Engineer: The target is a transposase from Actinomycetes, possibly a single domain of it: MAVEFVGIDPSTDRDHCPTVWVDPDAQEILFQGWNPRPETQADCEGTSPANGPVPDNEAIVRLPARMVPMIREACDAIERAQLR

The starting binder is an antibody Fv: VH: QVQLQESGPGLVKPSETLSLTCTVSGGPLLGKHVLNGWIRQPPGKGLEWIGSIVEGGITEYNPSLKSRVTISVDTSKNQFSLKMNSMTAADTAVYYCARLELDIFRLGGRLDVELKVYWGQGTLVTVSS VL: QSALTQPPSVSGAPGQRVAISCTGSSADVPLKASVHWYQQLPRTAPKLLIYGGDERASGVPDRFSGSQSGTSASLVITGLQPEDEADYFCQSLDTDENAQVFGTGTKVTVL

Folding the sequences together gives this model.
Amino acid sequence: MAVEFVGIDPSTDRDHCPTVWVDPDAQEILFQGWNPRPETQADCEGTSPANGPVPDNEAIVRLPARMVPMIREACDAIERAQLR
Amino acid sequence: QVQLQESGPGLVKPSETLSLTCTVSGGPLLGKHVLNGWIRQPPGKGLEWIGSIVEGGITEYNPSLKSRVTISVDTSKNQFSLKMNSMTAADTAVYYCARLELDIFRLGGRLDVELKVYWGQGTLVTVSS
Amino acid sequence: QSALTQPPSVSGAPGQRVAISCTGSSADVPLKASVHWYQQLPRTAPKLLIYGGDERASGVPDRFSGSQSGTSASLVITGLQPEDEADYFCQSLDTDENAQVFGTGTKVTVL
């Protein structure tokens, strides 16, 4: 099993929860988050050096600040996997 | 078992700052899936979320109150606190501290969750006018 | 930020079924996060009844049930008992504002 659970938003659970995983074999961190509001989407697209709107195979997601400890844990886990 | 207890003054003068503290017993103050916060209830009315604090000192506040609210932790005393500036008669309410914990456990080949919510008994804060 | 809308009161005789709705500020706007339900007995702190839309908290009788779909959530009490007379609040997260919101509250009266 390649994907490893790191943490989930304690404010919500079950079907609608921001969540963080790591995949050490793929060397990736996986995020589930909320869709951006239209103005947030536009702001991101307007401040990115990448041209044009976000393509269909990419997404912007929102994670609330309370997820930062779990994101940090995921970052640490990926870095440890690289030192192996 | 985790228990929460509010402490602080029951009377605050208009324009002054409310300062409340919540003491957590029976468990650690912080954790990965722990959210501590403050909720108030004016007499005879509904509940209003004030704000929350999580591990790492990260706070979130009700947008309507954000300009005058600060929530903080003191891990040496196992406490988290509320400060609310510029109190008015409209701020008269019962103030609750509350704590959400997600208990995550393995059930066979998958993970499952149980939500626990703890509340203090509440403390009435009256803003004299 | 808007509170979730609940009926102000519902009533029933012992043994009957009552239902409490919880909707966003507009009935056609989807609920974007799980709804939790709390019971508040007179002069007490709230107590968690239902979380994640439909899961009973530990120790809650199975006559309490929750459901959630698209634009609304519902708390149902079957076999209504006198001790169920209380205020009931829904709670969810406004994911656009990242703010916790409570419902307006419903008083359940047992006739």

How does it sit?

Analyst: All structures and outcomes here are computed predictions, plausible but untested by measurement. Numbering runs sequentially along each chain, without an antibody scheme.

Heavy-chain K32 forms a salt bridge with target E73, while heavy-chain CDR3 covers target F5, P10, D13 and R14. Heavy-chain CDR2 meets the target helix around R66, and light-chain CDR3 lies against target W34, R37 and R62.

Engineer: Does light-chain Y51R+G52P+T95I weaken or strengthen the grip?

Analyst: It is predicted to strengthen it, and this design becomes the parent. Light-chain Y51 and G52 only graze target D13. The new framework arginine forms a salt bridge with it, despite the like charge of target R14 nearby, and the proline rests on target D13 and D15. Light-chain I95 adds contact with target H16. Any of the three could contribute.

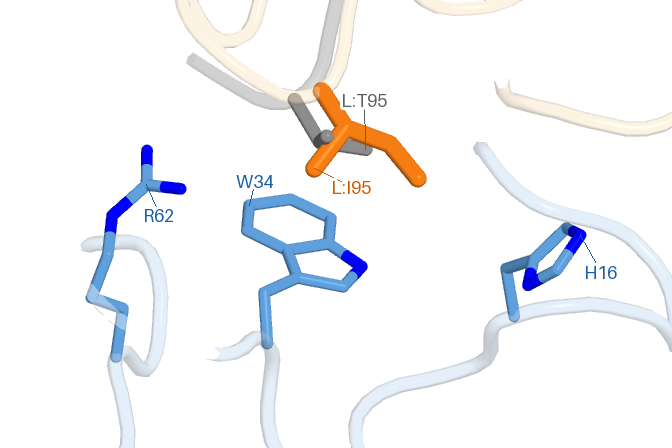
Light-chain T95I with target H16, W34 and R62, showing the old side chain in gray, the new in orange and the target in blue. Here and below, any dashes link polar atoms that lie close in one sampled model; only those that persist from model to model count as bonds in the text.

Engineer: Light-chain R51Q+P52Y would impair recognition. True?

Analyst: True, by prediction, so the parent stays. Neutral glutamine loses the salt bridge to target D13, and tyrosine lacks the proline's backbone hydrogen bond to target R14. Either loss could explain it.

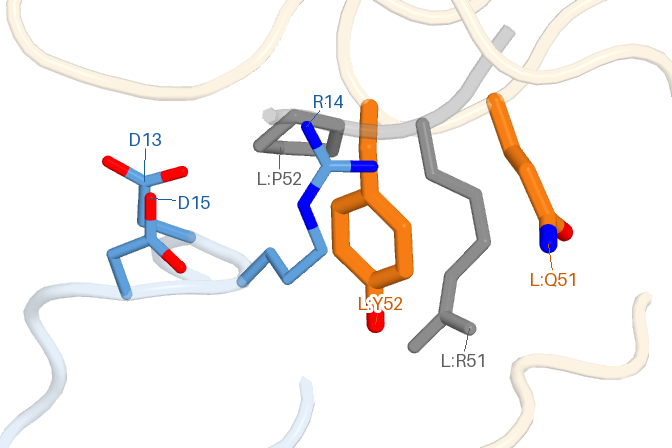
Light-chain R51Q+P52Y beside target D13, R14 and D15.

Engineer: Is heavy-chain K32H with light-chain S34E+D96F a gain or a loss?

Analyst: A large predicted loss. Histidine reduces the salt bridge with target E73 to a hydrogen bond and lets go of target V6 and M70. Light-chain E34 puts an acid beside target D15, probably causing repulsion. Light-chain F96 keeps the backbone bonds to target R37 and R62.

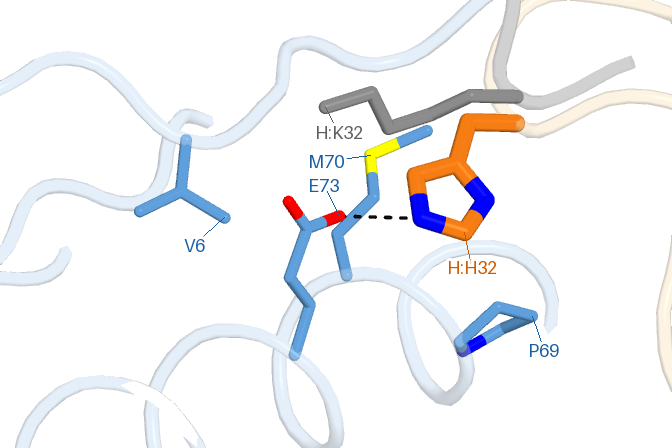
Heavy-chain K32H with target V6, P69, M70 and E73.

Engineer: What affinity change is expected from heavy-chain E55L+G108F with light-chain R51Y+P52G?

Analyst: A predicted decrease. The light-chain reversions give up the salt bridge and packing at target D13. That seems to outweigh anything gained by heavy-chain L55 settling on target P69. Heavy-chain F108 finds no lasting contact.

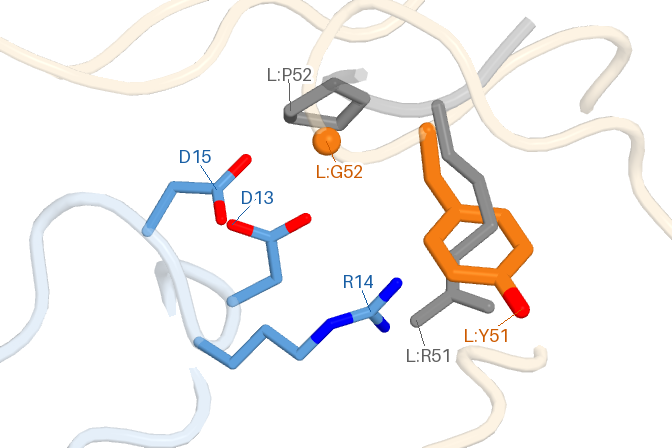
Light-chain R51Y+P52G near target D13, R14 and D15.

Engineer: Is binding better with heavy-chain L100E and light-chain E55I+L93F+E97D?

Analyst: No, it is modelled as worse. Heavy-chain E100 loses the leucine's packing on target P10, and light-chain I55 cannot keep the salt bridge to target R14. Light-chain F93 reaches target R66, apparently without compensating.

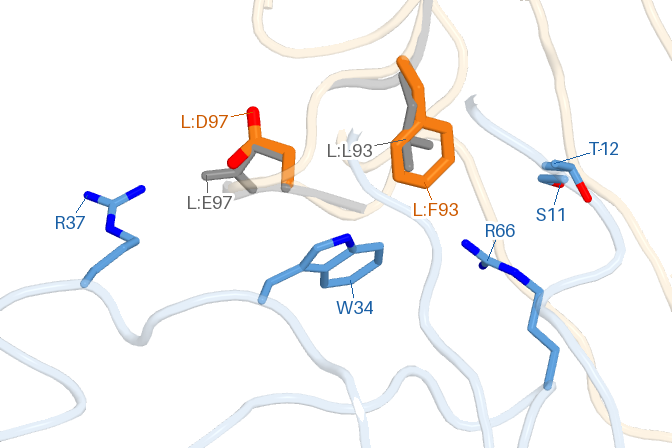
Light-chain L93F+E97D with target S11, T12, W34, R37 and R66.

Engineer: Does heavy-chain V54T+I58F+L100R with light-chain N98D loosen or tighten the hold?

Analyst: The predicted hold tightens, making this the parent. Heavy-chain F58 spreads over target A65, R66, V68 and P69, where the previous isoleucine meets only A65. Heavy-chain R100 hydrogen-bonds to the backbone of target P10 and T12, a good use of arginine's long reach and several donors. Light-chain D98 turns a hydrogen bond with target R66 into a salt bridge, while heavy-chain T54 packs much as valine does. Their shares cannot be separated.

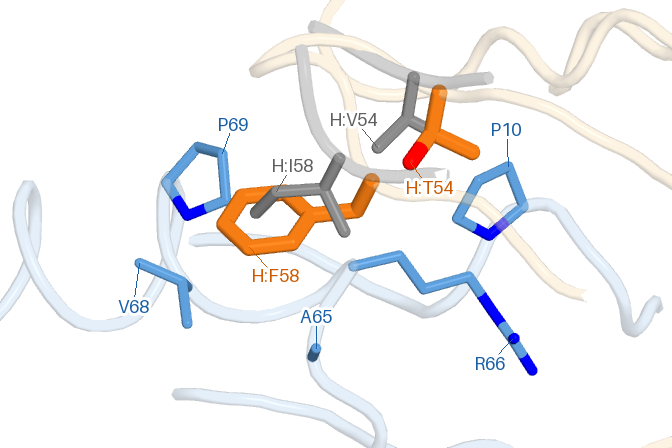
Heavy-chain V54T+I58F with target P10, A65, R66, V68 and P69.

Engineer: Heavy-chain R100P with light-chain D96I would impair recognition. True?

Analyst: True, computed recognition suffers. Proline has no hydrogen-bond donor, and the bonds to target P10 and T12 disappear. That is the likelier cause, since light-chain I96 preserves the contacts with target R37 and R62.

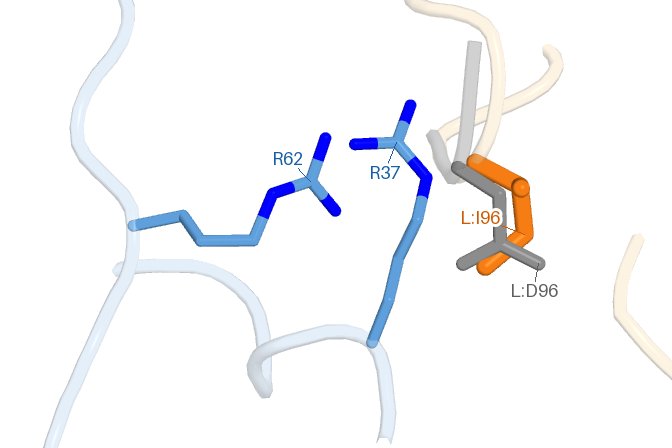
Light-chain D96I beside target R37 and R62.

Engineer: Gain or loss for heavy-chain F58L+L102F with light-chain R51K+L93Y?

Analyst: A large loss in predicted binding. Heavy-chain L58 covers less of the target helix, and light-chain K51 loses the bridge to target D13, so positive charge alone seems insufficient there. Both new aromatic rings add contacts without rescuing the design.

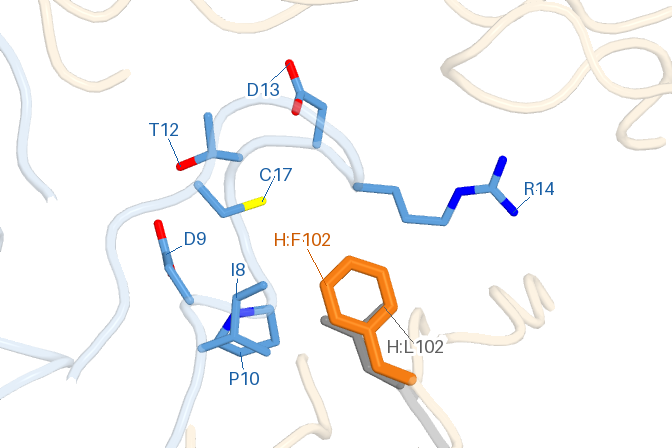
Heavy-chain L102F among target I8, D9, P10, T12, D13, R14 and C17.

Engineer: How should affinity change with heavy-chain F58L+L115I and light-chain P52I?

Analyst: A steep decrease is expected. Heavy-chain L58 drops target R66 and P69, and both new isoleucines lose the packing on target D13. Heavy-chain R100, though unchanged, also loses its hydrogen bonds, suggesting that the target loop sits differently.

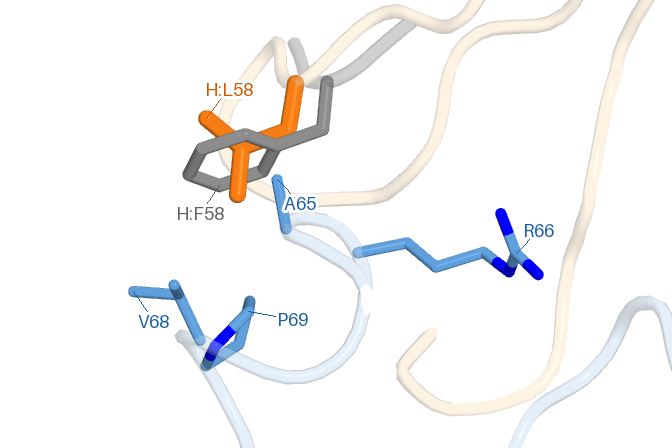
Heavy-chain F58L with target A65, R66, V68 and P69.

Engineer: Does light-chain R51S+D98N bind better?

Analyst: No, worse in the prediction. Two salt bridges go: the short serine no longer holds target D13, and asparagine offers target R66 only a hydrogen bond. A bridge appearing between heavy-chain D112 and target R14 seems too little to offset them.

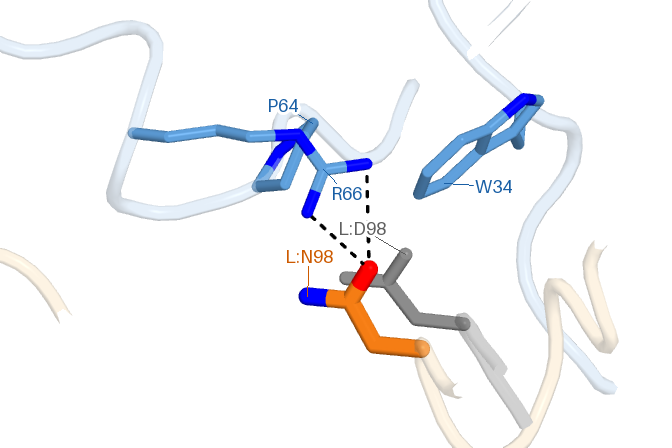
Light-chain D98N near target W34, P64 and R66.

Engineer: Does heavy-chain H33F with light-chain L93F+E97D+Q100L weaken or strengthen the grip?

Analyst: Neither, the modelled grip is essentially unchanged, and the parent stays. Heavy-chain F33 gains packing on target G7 and M70 but gives up target F5 and a hydrogen bond to the target I8 backbone. Light-chain F93 settles on target T12 and W34, light-chain D97 loses a salt bridge to target R37, and light-chain L100 only brushes the target. The gains and losses may cancel.

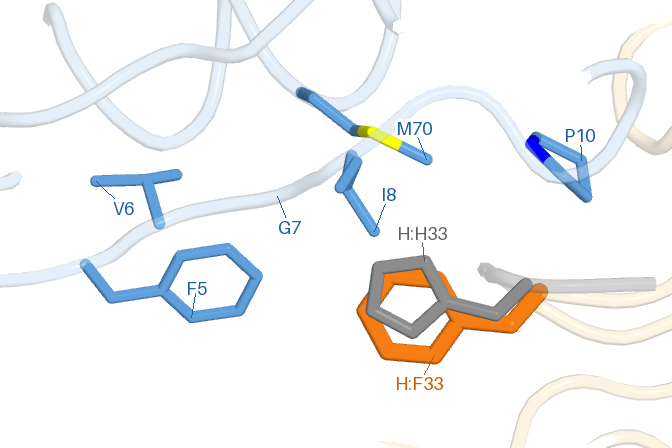
Heavy-chain H33F with target F5, V6, G7, I8, P10 and M70.

Engineer: Heavy-chain E55L with light-chain G53F would impair recognition. True?

Analyst: Not true; predicted recognition improves, and this becomes the parent. Both old residues hardly reach the target. Now heavy-chain L55 rests on the nonpolar ring of target P69, and light-chain F53 lies against target R14 and D15. Extra packing at either site could be responsible.

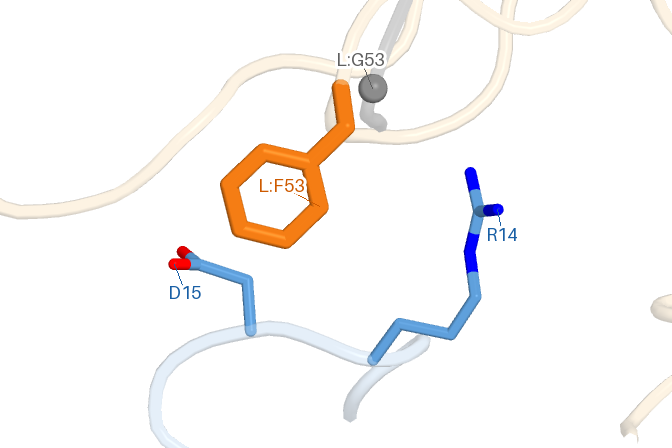
Light-chain G53F beside target R14 and D15.

Engineer: Is heavy-chain T54V+E60D with light-chain P52G a gain or a loss?

Analyst: Seemingly a loss, as computed. Both heavy-chain replacements retain their contacts with target R66. Light-chain G52 loses packing on target D13 and the backbone bond to target R14, and neighbouring light-chain F53 slips off that arginine. Flexible glycine may fail to hold the loop shape that proline sets.

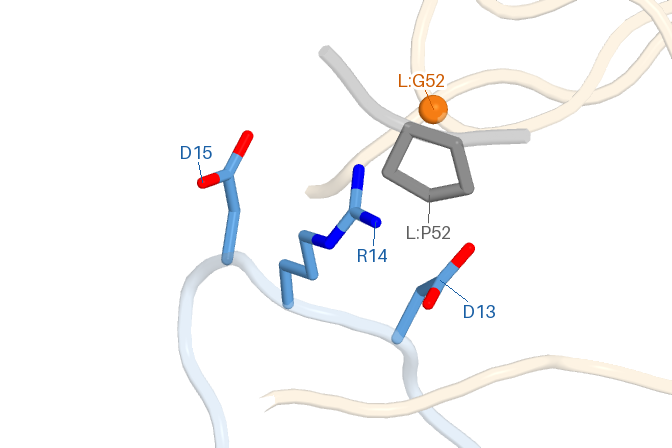
Light-chain P52G with target D13, R14 and D15.

Engineer: What is the expected affinity change for heavy-chain L102W+L115W with light-chain L93Y+D98W?

Analyst: A large predicted decrease. Each aromatic touches more target residues than the side chain it replaces, but light-chain W98 sacrifices the salt bridge to target R66. Heavy-chain R100 also trades its bonds to target P10 and T12 for the target S11 backbone. The added bulk may displace well-placed polar contacts.

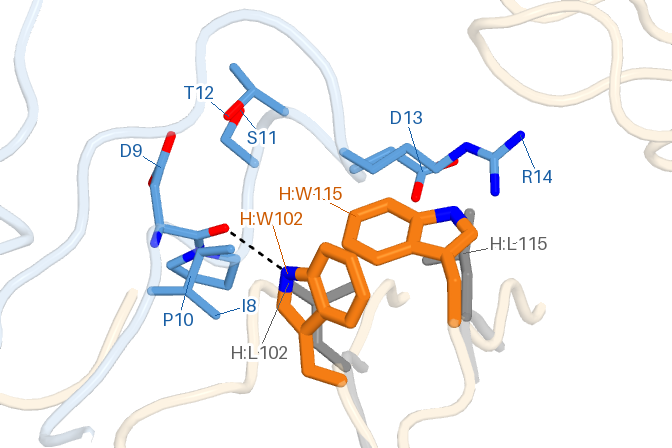
Heavy-chain L102W+L115W along target I8 through R14.

Engineer: Is binding better with heavy-chain E60D and light-chain F53S?

Analyst: No, it is predicted to be about the same, so the parent stays. The shorter heavy-chain D60 still pairs with target R66. Light-chain S53 gives up packing on target R14 and D15, and the contacts do not clearly explain why that is tolerated. The ring may be dispensable.

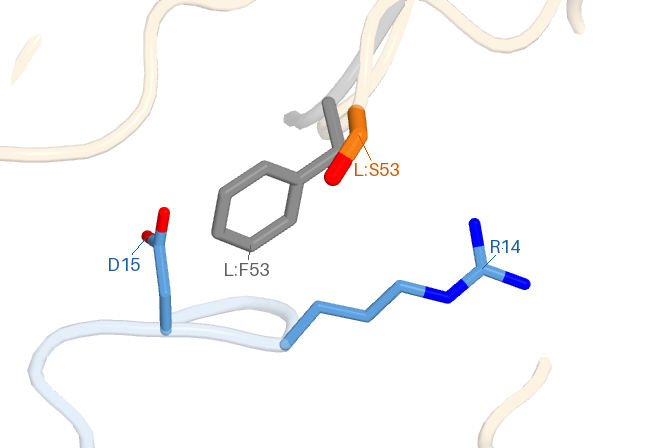
Light-chain F53S near target R14 and D15.

Engineer: Which design is best overall?

Analyst: The one carrying heavy-chain V54T+E55L+I58F+L100R and light-chain Y51R+G52P+G53F+T95I+N98D. Its predicted binding is far better than the starting design's, and its interface is modelled with confidence.

Its sequence is: VH: QVQLQESGPGLVKPSETLSLTCTVSGGPLLGKHVLNGWIRQPPGKGLEWIGSITLGGFTEYNPSLKSRVTISVDTSKNQFSLKMNSMTAADTAVYYCARRELDIFRLGGRLDVELKVYWGQGTLVTVSS VL: QSALTQPPSVSGAPGQRVAISCTGSSADVPLKASVHWYQQLPRTAPKLLIRPFDERASGVPDRFSGSQSGTSASLVITGLQPEDEADYFCQSLDIDEDAQVFGTGTKVTVL

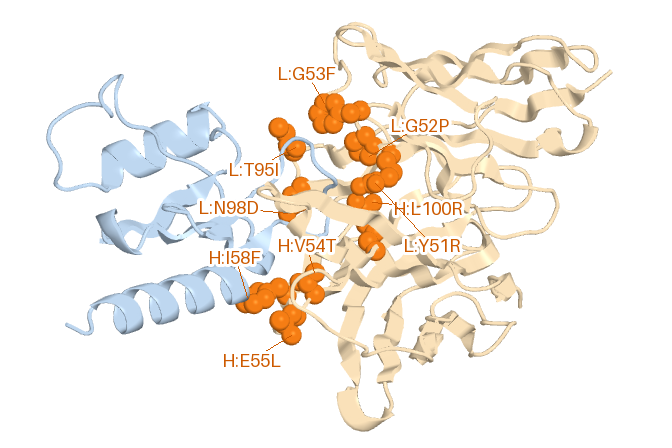
The whole final complex, with the target pale blue, the binder pale orange and side chains that differ from the start as orange spheres.

Engineer: What does this target want from a binder?

Analyst: Because the mutations come in groups, individual roles are inferred. Along the target loop from P10 to H16, the predictions favor light-chain R51 paired with target D13, a rigid light-chain P52, acidic light-chain E55 facing target R14, and heavy-chain R100 donating hydrogen bonds to the backbone.

On the target's helical face, they favor heavy-chain K32 against target E73, acids at heavy-chain 60 and light-chain 98 around target R66, and nonpolar cover from heavy-chain F58 and perhaps L55. Light-chain I95 supplies packing on target H16 and W34, while heavy-chain 33 and light-chain 53 appear more tolerant.

The predictions disfavor designs that replace light-chain R51, even with lysine, or P52, shrink heavy-chain F58, put an acid beside target D15, or crowd the target loop with large rings at heavy-chain 102 and 115. Added packing seems to pay only when the key salt bridges and backbone hydrogen bonds survive.